Editing a nanobody against archaeal RaiA

The target is the ribosome-associated translation inhibitor RaiA, from Archaea.

Target sequence: MEEESRKLGGNIELSGFRDIDSSSMIVLKKIIGNHARRISELAKKMENLHIILKPIHQREKSEKYEVHAKVLDGGKVYASEAVDRNLFVAIDDVLKRVQREME

Starting nanobody, numbered sequentially along the chain: QVQLVESGGGLVQAGGSLRLSCAASGFPVSSFINGWYRQAPGKQRELVAAILIDGRTYYADFVKGRFTISRGNAKNTVYLQMNSLSVEDTAVYYCATYEVNEDDDDAIEYWGQGTQVTVSS

Co-folded model of the target and the binder:
């Protein structure tokens, strides 16, 4: 199964966002950009920030979103997960959690 | 052609409330993504809240239930209701709107001039 991967610049990669509407993507990019600046300040040499939306709940209107974040920083990997009914909250949470791992 | 004008800022005591307005002209606010940003002295501009065309909302972590973004269709205006204000909310607040192009991931951004919010202790 090929998952669509999308690069946003600044070494940021998104996977699993294929079905997310354009309006949501605009807001998500703003949230991610704000966090990416903070992550870059924490990192020694940020090589990649990868954000993965897990393909769950295609059934039921369980709007629960599970997202994972991974930061590759000078050969070190930091990872986090978050779940929320609101995609924007889940993204905000997962990125805050990975930042805490890097502190 | 597109114009955004913020109002409602000012000086308020900690614990108080303000309602910011962003009057739009040139197109209906309900057809675009709308956002409020703020910039405190010496800091980068940061997203405070956003409302999507379908009404879904986002609030930055620091908001934590104190602010509410909404639209007034009759007045073609986007609002930010700010309650329980603290000195840390002192900033210039900017209204933004984003025109989505279905063929393009990049939105066209329109910005207001900003309105000052100052919270005194």
């Amino acid at each position: 199964m090929e998952e669509e991967s999308r690069k946003l610049g600044g070494n940021i990669e998104l996977s699993g966002f294929r079905d997310i509407d354009s309006s949501s993507m605009i807001v998500l990019k703003k949230i991610i950009g704000n966090h990416a600046r903070r992550i870059s300040e924490l990192a020694k040499k940020m090589e990649n920030l990868h954000i993965i939306l897990k393909p769950i709940h295609q059934r039921e209107k369980s709007e629960k979103y599970e997202v994972h974040a991974k930061v590759l920083d000078g050969g070190k990997v930091y990872a986090s997960e978050a779940v929320d009914r609101n995609l924007f909250v889940a993204i905000d949470d997962v990125l805050k959690r990975v930042q805490r791992e890097m502190e | 052609q597109v114009q955004l004008v913020e109002s409602g800022g000012g000086l308020v005591q900690a614990g108080g409330s303000l309602r910011l307005s962003c009057a739009a002209s040139g197109f209906p606010v309900s057809s675009f993504i709308n956002g409020w940003y703020r910039q405190a002295p010496g800091k980068q501009r940061e997203l405070v809240a956003a409302i999507l065309i379908d009404g879904r909302t986002y609030y930055a972590d620091f908001v934590k239930g104190r602010f509410t973004i909404s639209r007034g269709n009759a007045k073609n205006t986007v609002y930010l209701q700010m309650n329980s204000l603290s000195v840390e909310d002192t900033a210039v607040y900017y209204c933004a709107t984003y025109e989505v192009n279905e063929d393009d991931d990049d939105a066209i951004e329109y910005w207001g001039q900003g309105t000052q919010v100052t919270v005194s202790s």

All structures and binding outcomes here are computed predictions rather than measurements.

1. Q: With the starting nanobody as the reference, what does T57→V in CDR2 do? A: It ranks about the same and is not kept. T57 hydrogen-bonds to target N86 through its backbone, which valine could also do. That may explain the tolerance, though the edited binder's placement is uncertain.

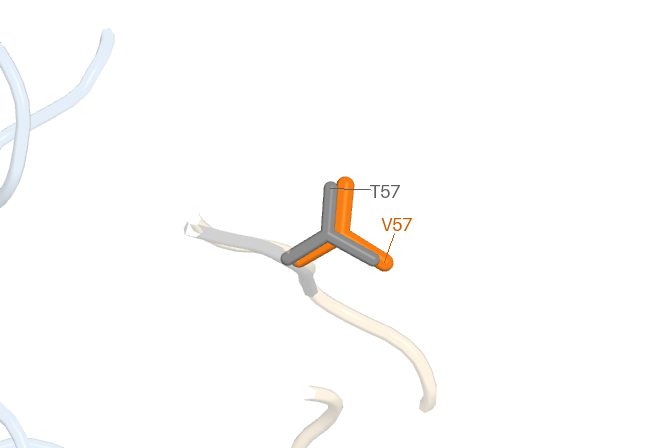
T57→V, with no target residue near enough to draw; close-ups show old side chains in gray, new ones in orange and target residues in blue. Each close-up shows one of several predicted models, with close polar atoms joined by dashes; the description keeps to bonds found in a majority of the models.

2. Q: How does Y58→S in CDR2 fare alongside V100→L and E109→Q in CDR3? A: The design scores below the reference and is dropped. In the reference, Y58 lies against target I31 and F88, V100 touches target I26, and E109 forms a salt bridge with target K30. Losing the ring or the charge could be costly, but the edits come together and their new contacts are unresolved.

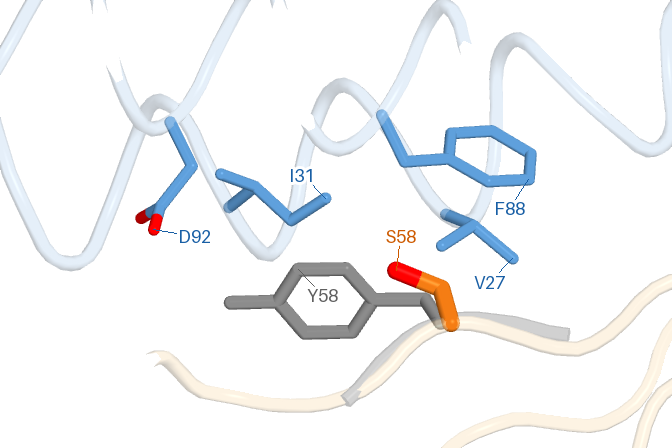
Y58→S, overlaid on the reference pose, with target V27, I31, F88 and D92.

3. Q: What follows from D105→Q in CDR3? A: The ranking hardly moves, and D105 stays. The aspartate forms salt bridges with target R6 and K29, which neutral glutamine cannot do. These pairings therefore seem dispensable, although the new complex is not reliably modelled.

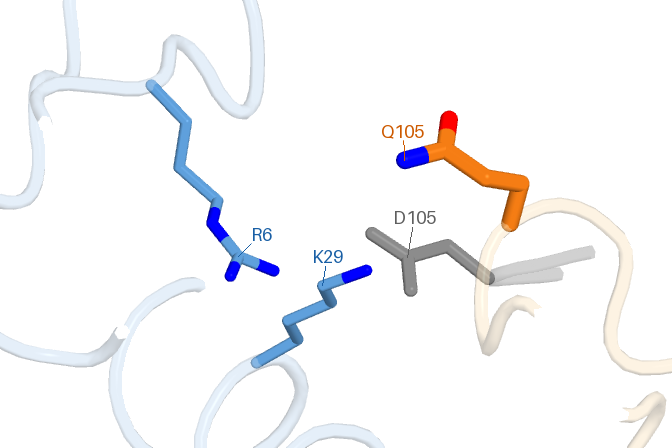
D105→Q beside target R6 and K29.

4. Q: What about I33→L in CDR1, with Y58→T and D105→T? A: This is a predicted loss, so the reference stands. The original I33 rests against target S23 and I26, and where the replacements sit is unclear. Since removing the charge at 105 is tolerated in design 3, suspicion falls more on reshaping I33 or taking Y58's ring away from target I31 and F88.

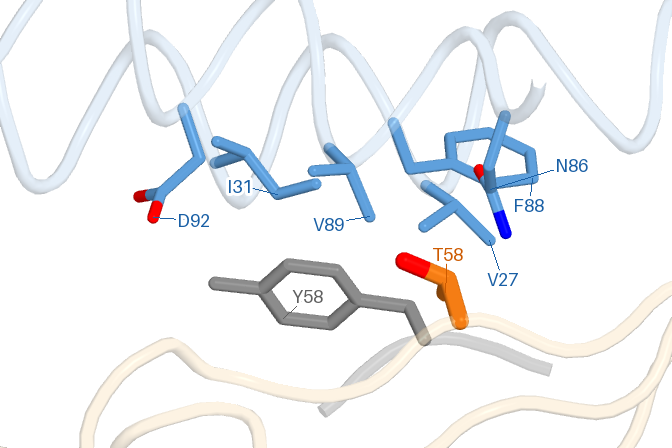
Y58→T among target V27, I31, N86, F88, V89 and D92.

5. Q: How does V100→M compare on its own? A: It scores level with the reference and is not adopted. Valine touches target I26, while the longer methionine also reaches target S22 and S23. Elsewhere, binder Y58 gains a hydrogen bond to target D92. The added contacts bring no evident benefit.

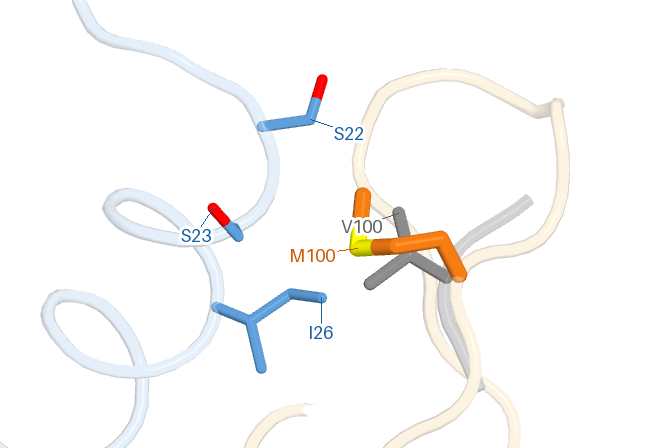
V100→M with target S22, S23 and I26.

6. Q: What is the effect of I33→A alone? A: The design ranks lower, and I33 is retained. Alanine's methyl group probably cannot fill the space that isoleucine occupies against S23 and I26 on the target helix. No dependable structure of the variant is available to confirm this.

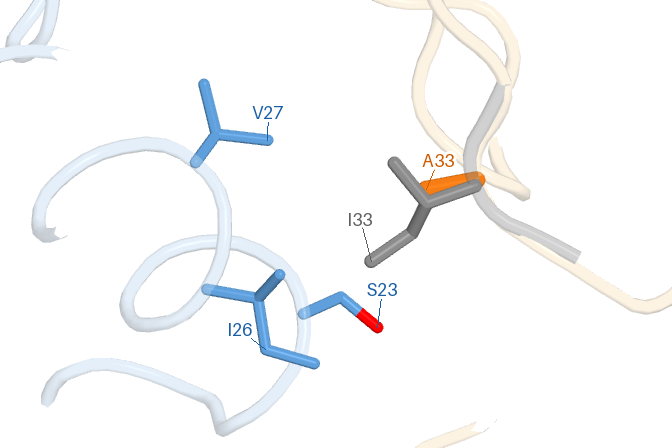
I33→A, overlaid on the reference pose, with target S23, I26 and V27.

7. Q: Where does L52→I in CDR2 rank? A: It roughly ties with the reference, which stays in place. Leucine contacts target S23, S24, V27 and F88. Isoleucine keeps only the nonpolar partners, V27 and F88, suggesting that leucine's contacts with the serines add little.

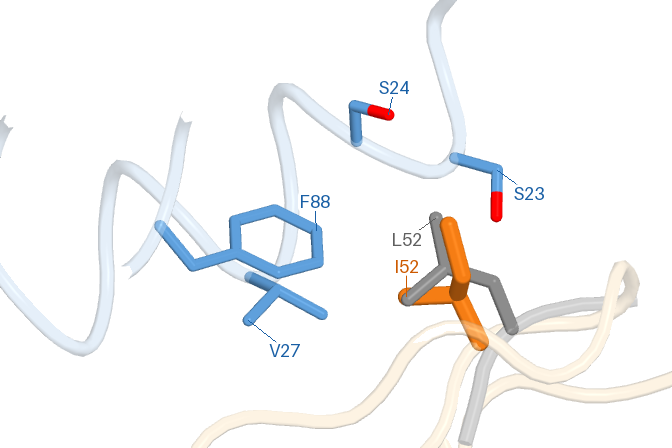
L52→I with target S23, S24, V27 and F88.

8. Q: What if L52→I is combined with D105→Q and E109→Q? A: The combination scores below the reference and is set aside. Its new contacts cannot be assigned with confidence. The first two edits are each neutral alone, which points to the loss of E109's salt bridge with target K30, though the edits might instead be harmful only together.

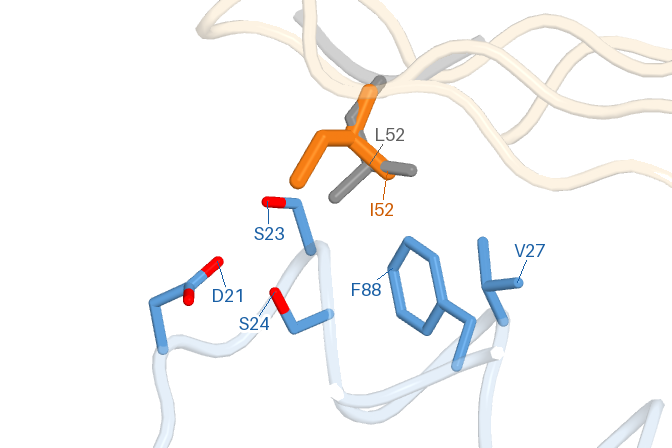
L52→I near target D21, S23, S24, V27 and F88.

9. Q: How do Y58→R and the CDR3 edits D105→Y and A107→M fare? A: They give a predicted loss and are discarded. Arginine brings a charge where Y58 meets nonpolar target I31 and F88. Tyrosine cannot keep D105's salt bridges, and methionine adds bulk where A107 touches target I26. Any of these could hurt, and the variant's position is too uncertain to choose among them.

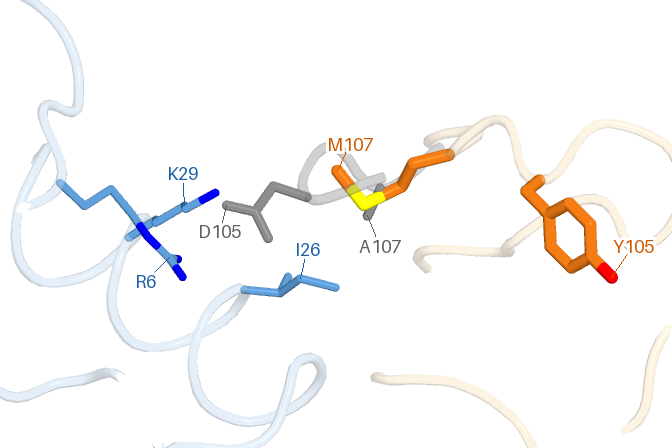
D105→Y and A107→M, overlaid on the reference pose, with target R6, I26 and K29.

10. Q: What comes of L52→V and R56→M in CDR2, with Y98→E in CDR3? A: The design scores far above the reference and replaces it. V52 keeps leucine's contacts with target S23, V27 and F88 but leaves S24. Position 56 trades a salt bridge to target D21 and a hydrogen bond to target S24 for packing against target N86 and F88. Where Y98 lay against target I26 and K30, E98 forms a salt bridge with that lysine. Elsewhere, binder I53 and V100 gain contact with target S23 and S22 respectively, binder D54 nears the like-charged target D21, and framework Q44 loses its hydrogen bond to target R37. Covering F88 and pairing with K30 plausibly help, but no edit is isolated.

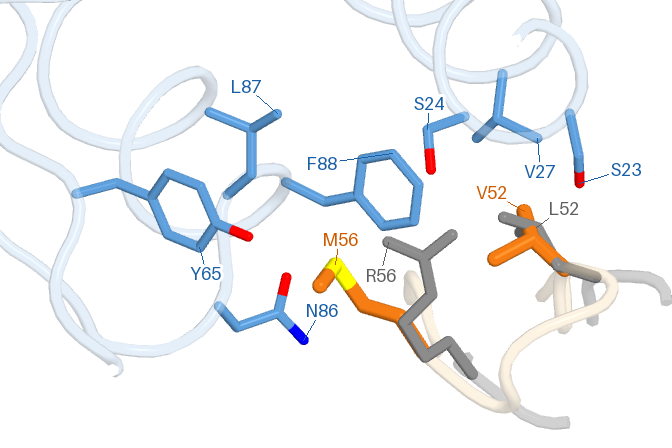
L52→V and R56→M with target S23, S24, V27, Y65, N86, L87 and F88.

11. Q: From this reference, what does E98→W do? A: It ranks far lower, so E98 stays. Tryptophan still touches target K30 but cannot form the salt bridge, and binder V100 loses contact with target S22. This single edit suggests that the lysine is better served by an opposite charge than by a large ring.

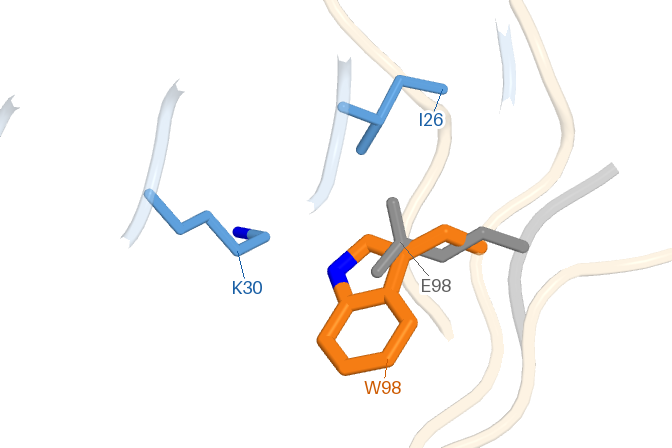
E98→W beside target I26 and K30.

12. Q: What happens with D103→E and D104→T in CDR3? A: The result is a predicted gain, and both edits enter the reference. Neither position touches the target consistently before or after, so the contacts do not explain it. Reducing the charge of this acidic loop might alter its preferred shape, but that is conjecture.

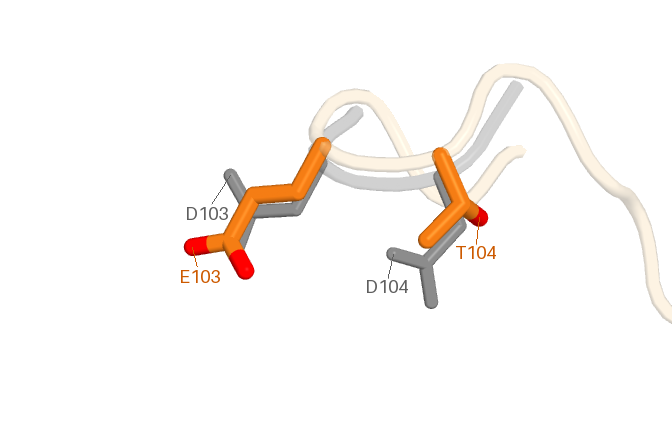
D103→E and D104→T, with no target residue near enough to draw.

13. Q: How does I53→P in CDR2 compare? A: It ranks higher and becomes the reference. Isoleucine touches target S23 and hydrogen-bonds to it through the backbone, whereas proline keeps only the packing. Binder Y37 also loses a hydrogen bond to target K30, and V52 loses contact with target V27. These losses do not account for the gain; proline may instead hold the loop in a suitable shape.

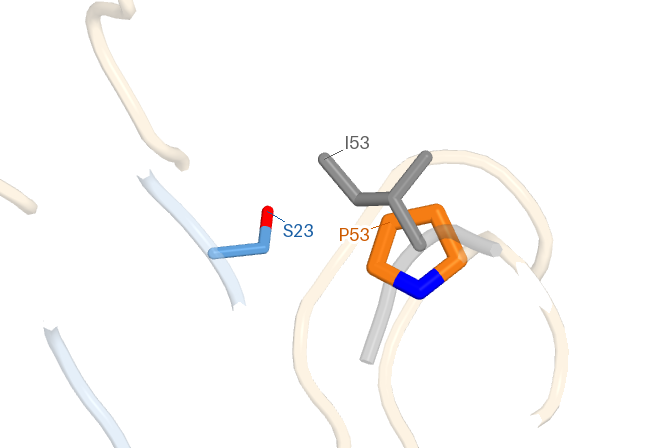
I53→P next to target S23.

14. Q: What do M56→G and Y58→W do together? A: They bring a large predicted loss and are not kept. M56 lies across target N86, L87 and F88, whereas glycine only grazes F88. W58 retains tyrosine's contacts with target I31 and F88 but not D92, and framework D61 gains packing against target K96. Stripping away methionine's nonpolar cover is a likely cause, though the larger ring may share the blame.

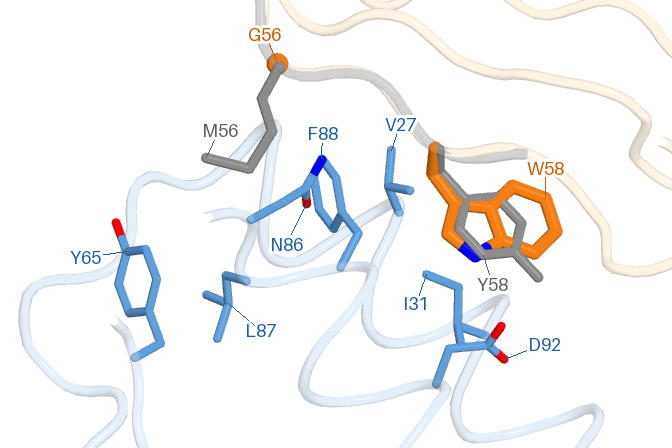
M56→G and Y58→W with target residues including I31, N86, L87, F88 and D92.

15. Q: Where does a design with I33→V, T57→V and Y58→Q land? A: It scores far below the reference, which is unchanged. V33 still touches target S23 and I26, and V57 keeps the backbone bond to target N86. Q58 holds target I31 and F88 while exchanging D92 for V27. Binder E98 gains contact with target I26, and D105 loses a hydrogen bond to target S22. With T57→V neutral earlier, a smaller side chain at 33 or a polar amide in place of the ring at 58 seems the likelier cause.

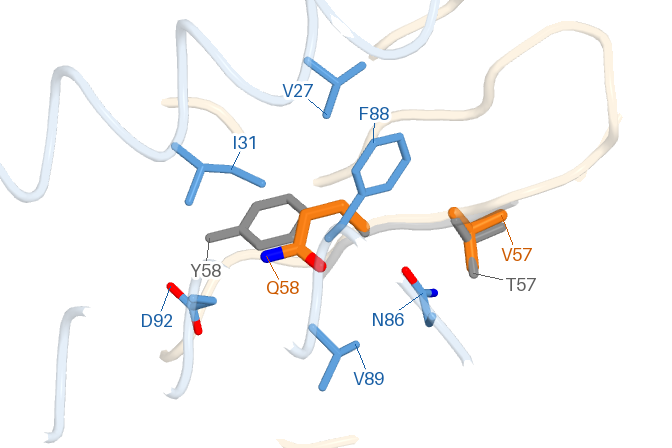
Y58→Q and T57→V with target V27, I31, N86, F88, V89 and D92.

16. Q: What results from I33→N, P53→Q and D105→Y? A: The design ranks far lower and is dropped. N33 touches target S23 and hydrogen-bonds to its backbone but loses target I26. Q53 replaces proline's packing against S23 with a hydrogen bond. Y105 gives up the hydrogen bond to target S22, lies against target R6, S22 and M25, and bonds through its backbone to target K29. Despite further contacts gained elsewhere, these additions apparently cannot offset losing nonpolar bulk at 33, rigidity at 53, or both.

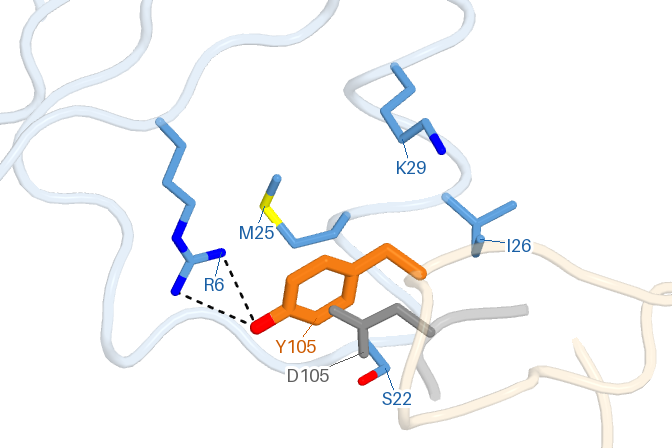
D105→Y with target R6, S22, M25, I26 and K29.

17. Q: How do P53→H and M56→W fare? A: The predicted loss is large, and neither is carried forward. In the reference, P53 meets target S23 and M56 fits against target N86, L87 and F88. Bulky rings may crowd these sites, or the loop may miss its proline, but the variant cannot be placed reliably.

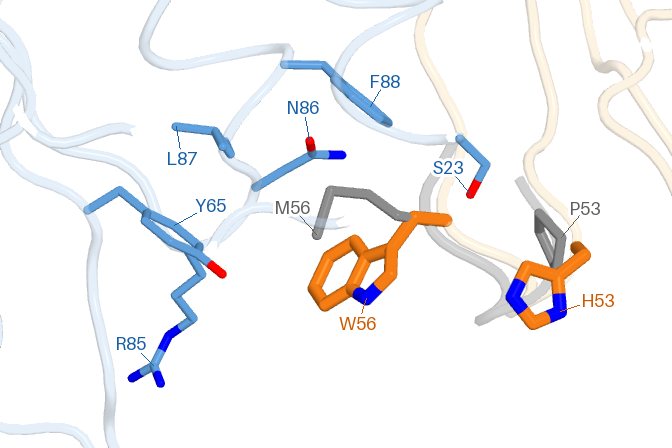
P53→H and M56→W with target S23, Y65, R85, N86, L87 and F88.

18. Q: What does P28→T in CDR1 change? A: The design scores about even with the reference, and P28 stays. Neither residue makes lasting contact with the target, which fits the result. Binder E102 loses its packing against target S22 at no apparent cost.

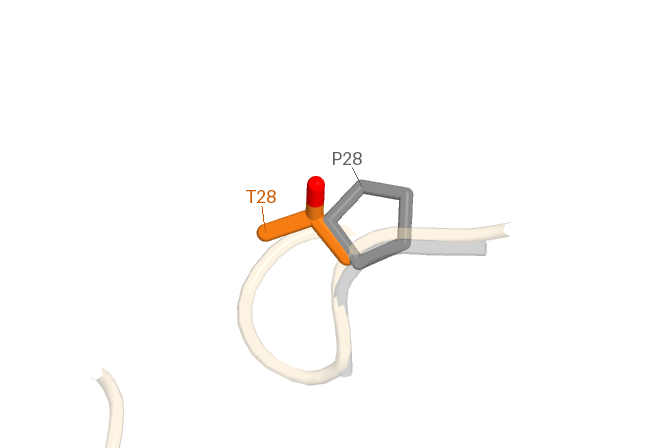
P28→T, with no target residue near enough to draw.

19. Q: What about P53→S, M56→Q and V100→S? A: This design ranks far lower, leaving the reference in place. Polar side chains replace those that pack against target S23 (P53), target N86, L87 and F88 (M56), and target S22, S23 and I26 (V100). Poorer packing or a looser CDR2 could be responsible, though the new arrangement is uncertain and the edits cannot be separated.

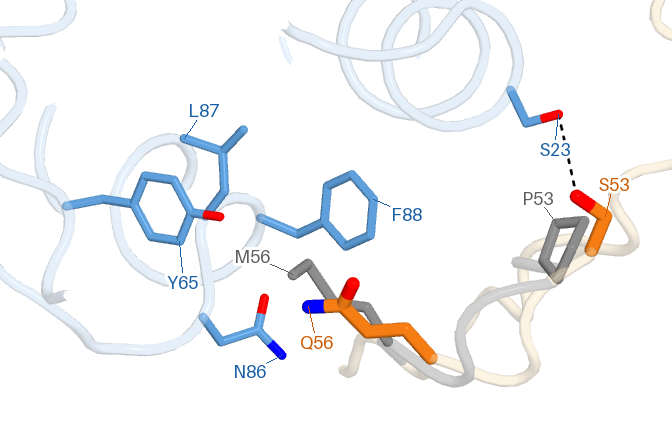
P53→S and M56→Q with target S23, Y65, N86, L87 and F88.

The best overall is design 13, which carries L52→V, I53→P, R56→M, Y98→E, D103→E and D104→T. It ranks far higher than the starting nanobody, and its interface is predicted with moderate confidence.

Final sequence: QVQLVESGGGLVQAGGSLRLSCAASGFPVSSFINGWYRQAPGKQRELVAAIVPDGMTYYADFVKGRFTISRGNAKNTVYLQMNSLSVEDTAVYYCATEEVNEETDDAIEYWGQGTQVTVSS

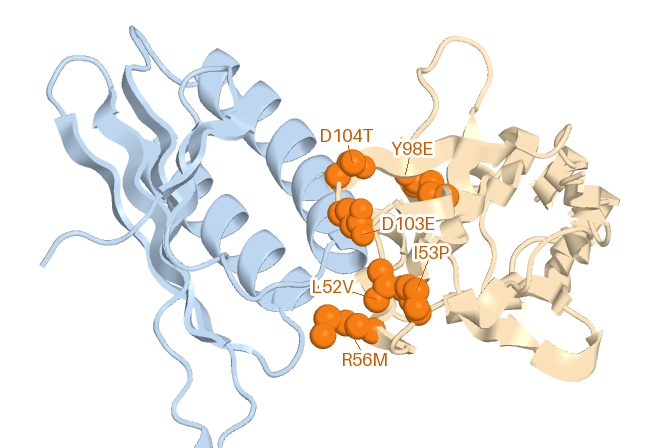
The whole final complex, with the target in pale blue, the binder in pale orange and side chains that differ from the start as orange spheres.

Against RaiA, the predictions favor nonpolar cover around target F88, supplied by binder V52, M56 and the aromatic Y58, which also reaches target I31. Every design that replaces M56 or Y58 ranks lower, though always with other edits present. Along the target helix bearing S23 and I26, they favor a sizeable aliphatic side chain at binder position 33 and proline at 53, while valine or methionine serves at 100.

Opposite target K30, the predictions favor acidic side chains: binder E98 most clearly, and probably E109. Binder E103 and T104 help as a pair without steady target contact. The edits to avoid are shrinking I33 to alanine, putting a large ring at 98 and, less certainly, making the packing positions polar. Extra contacts or hydrogen bonds alone do not ensure a predicted gain.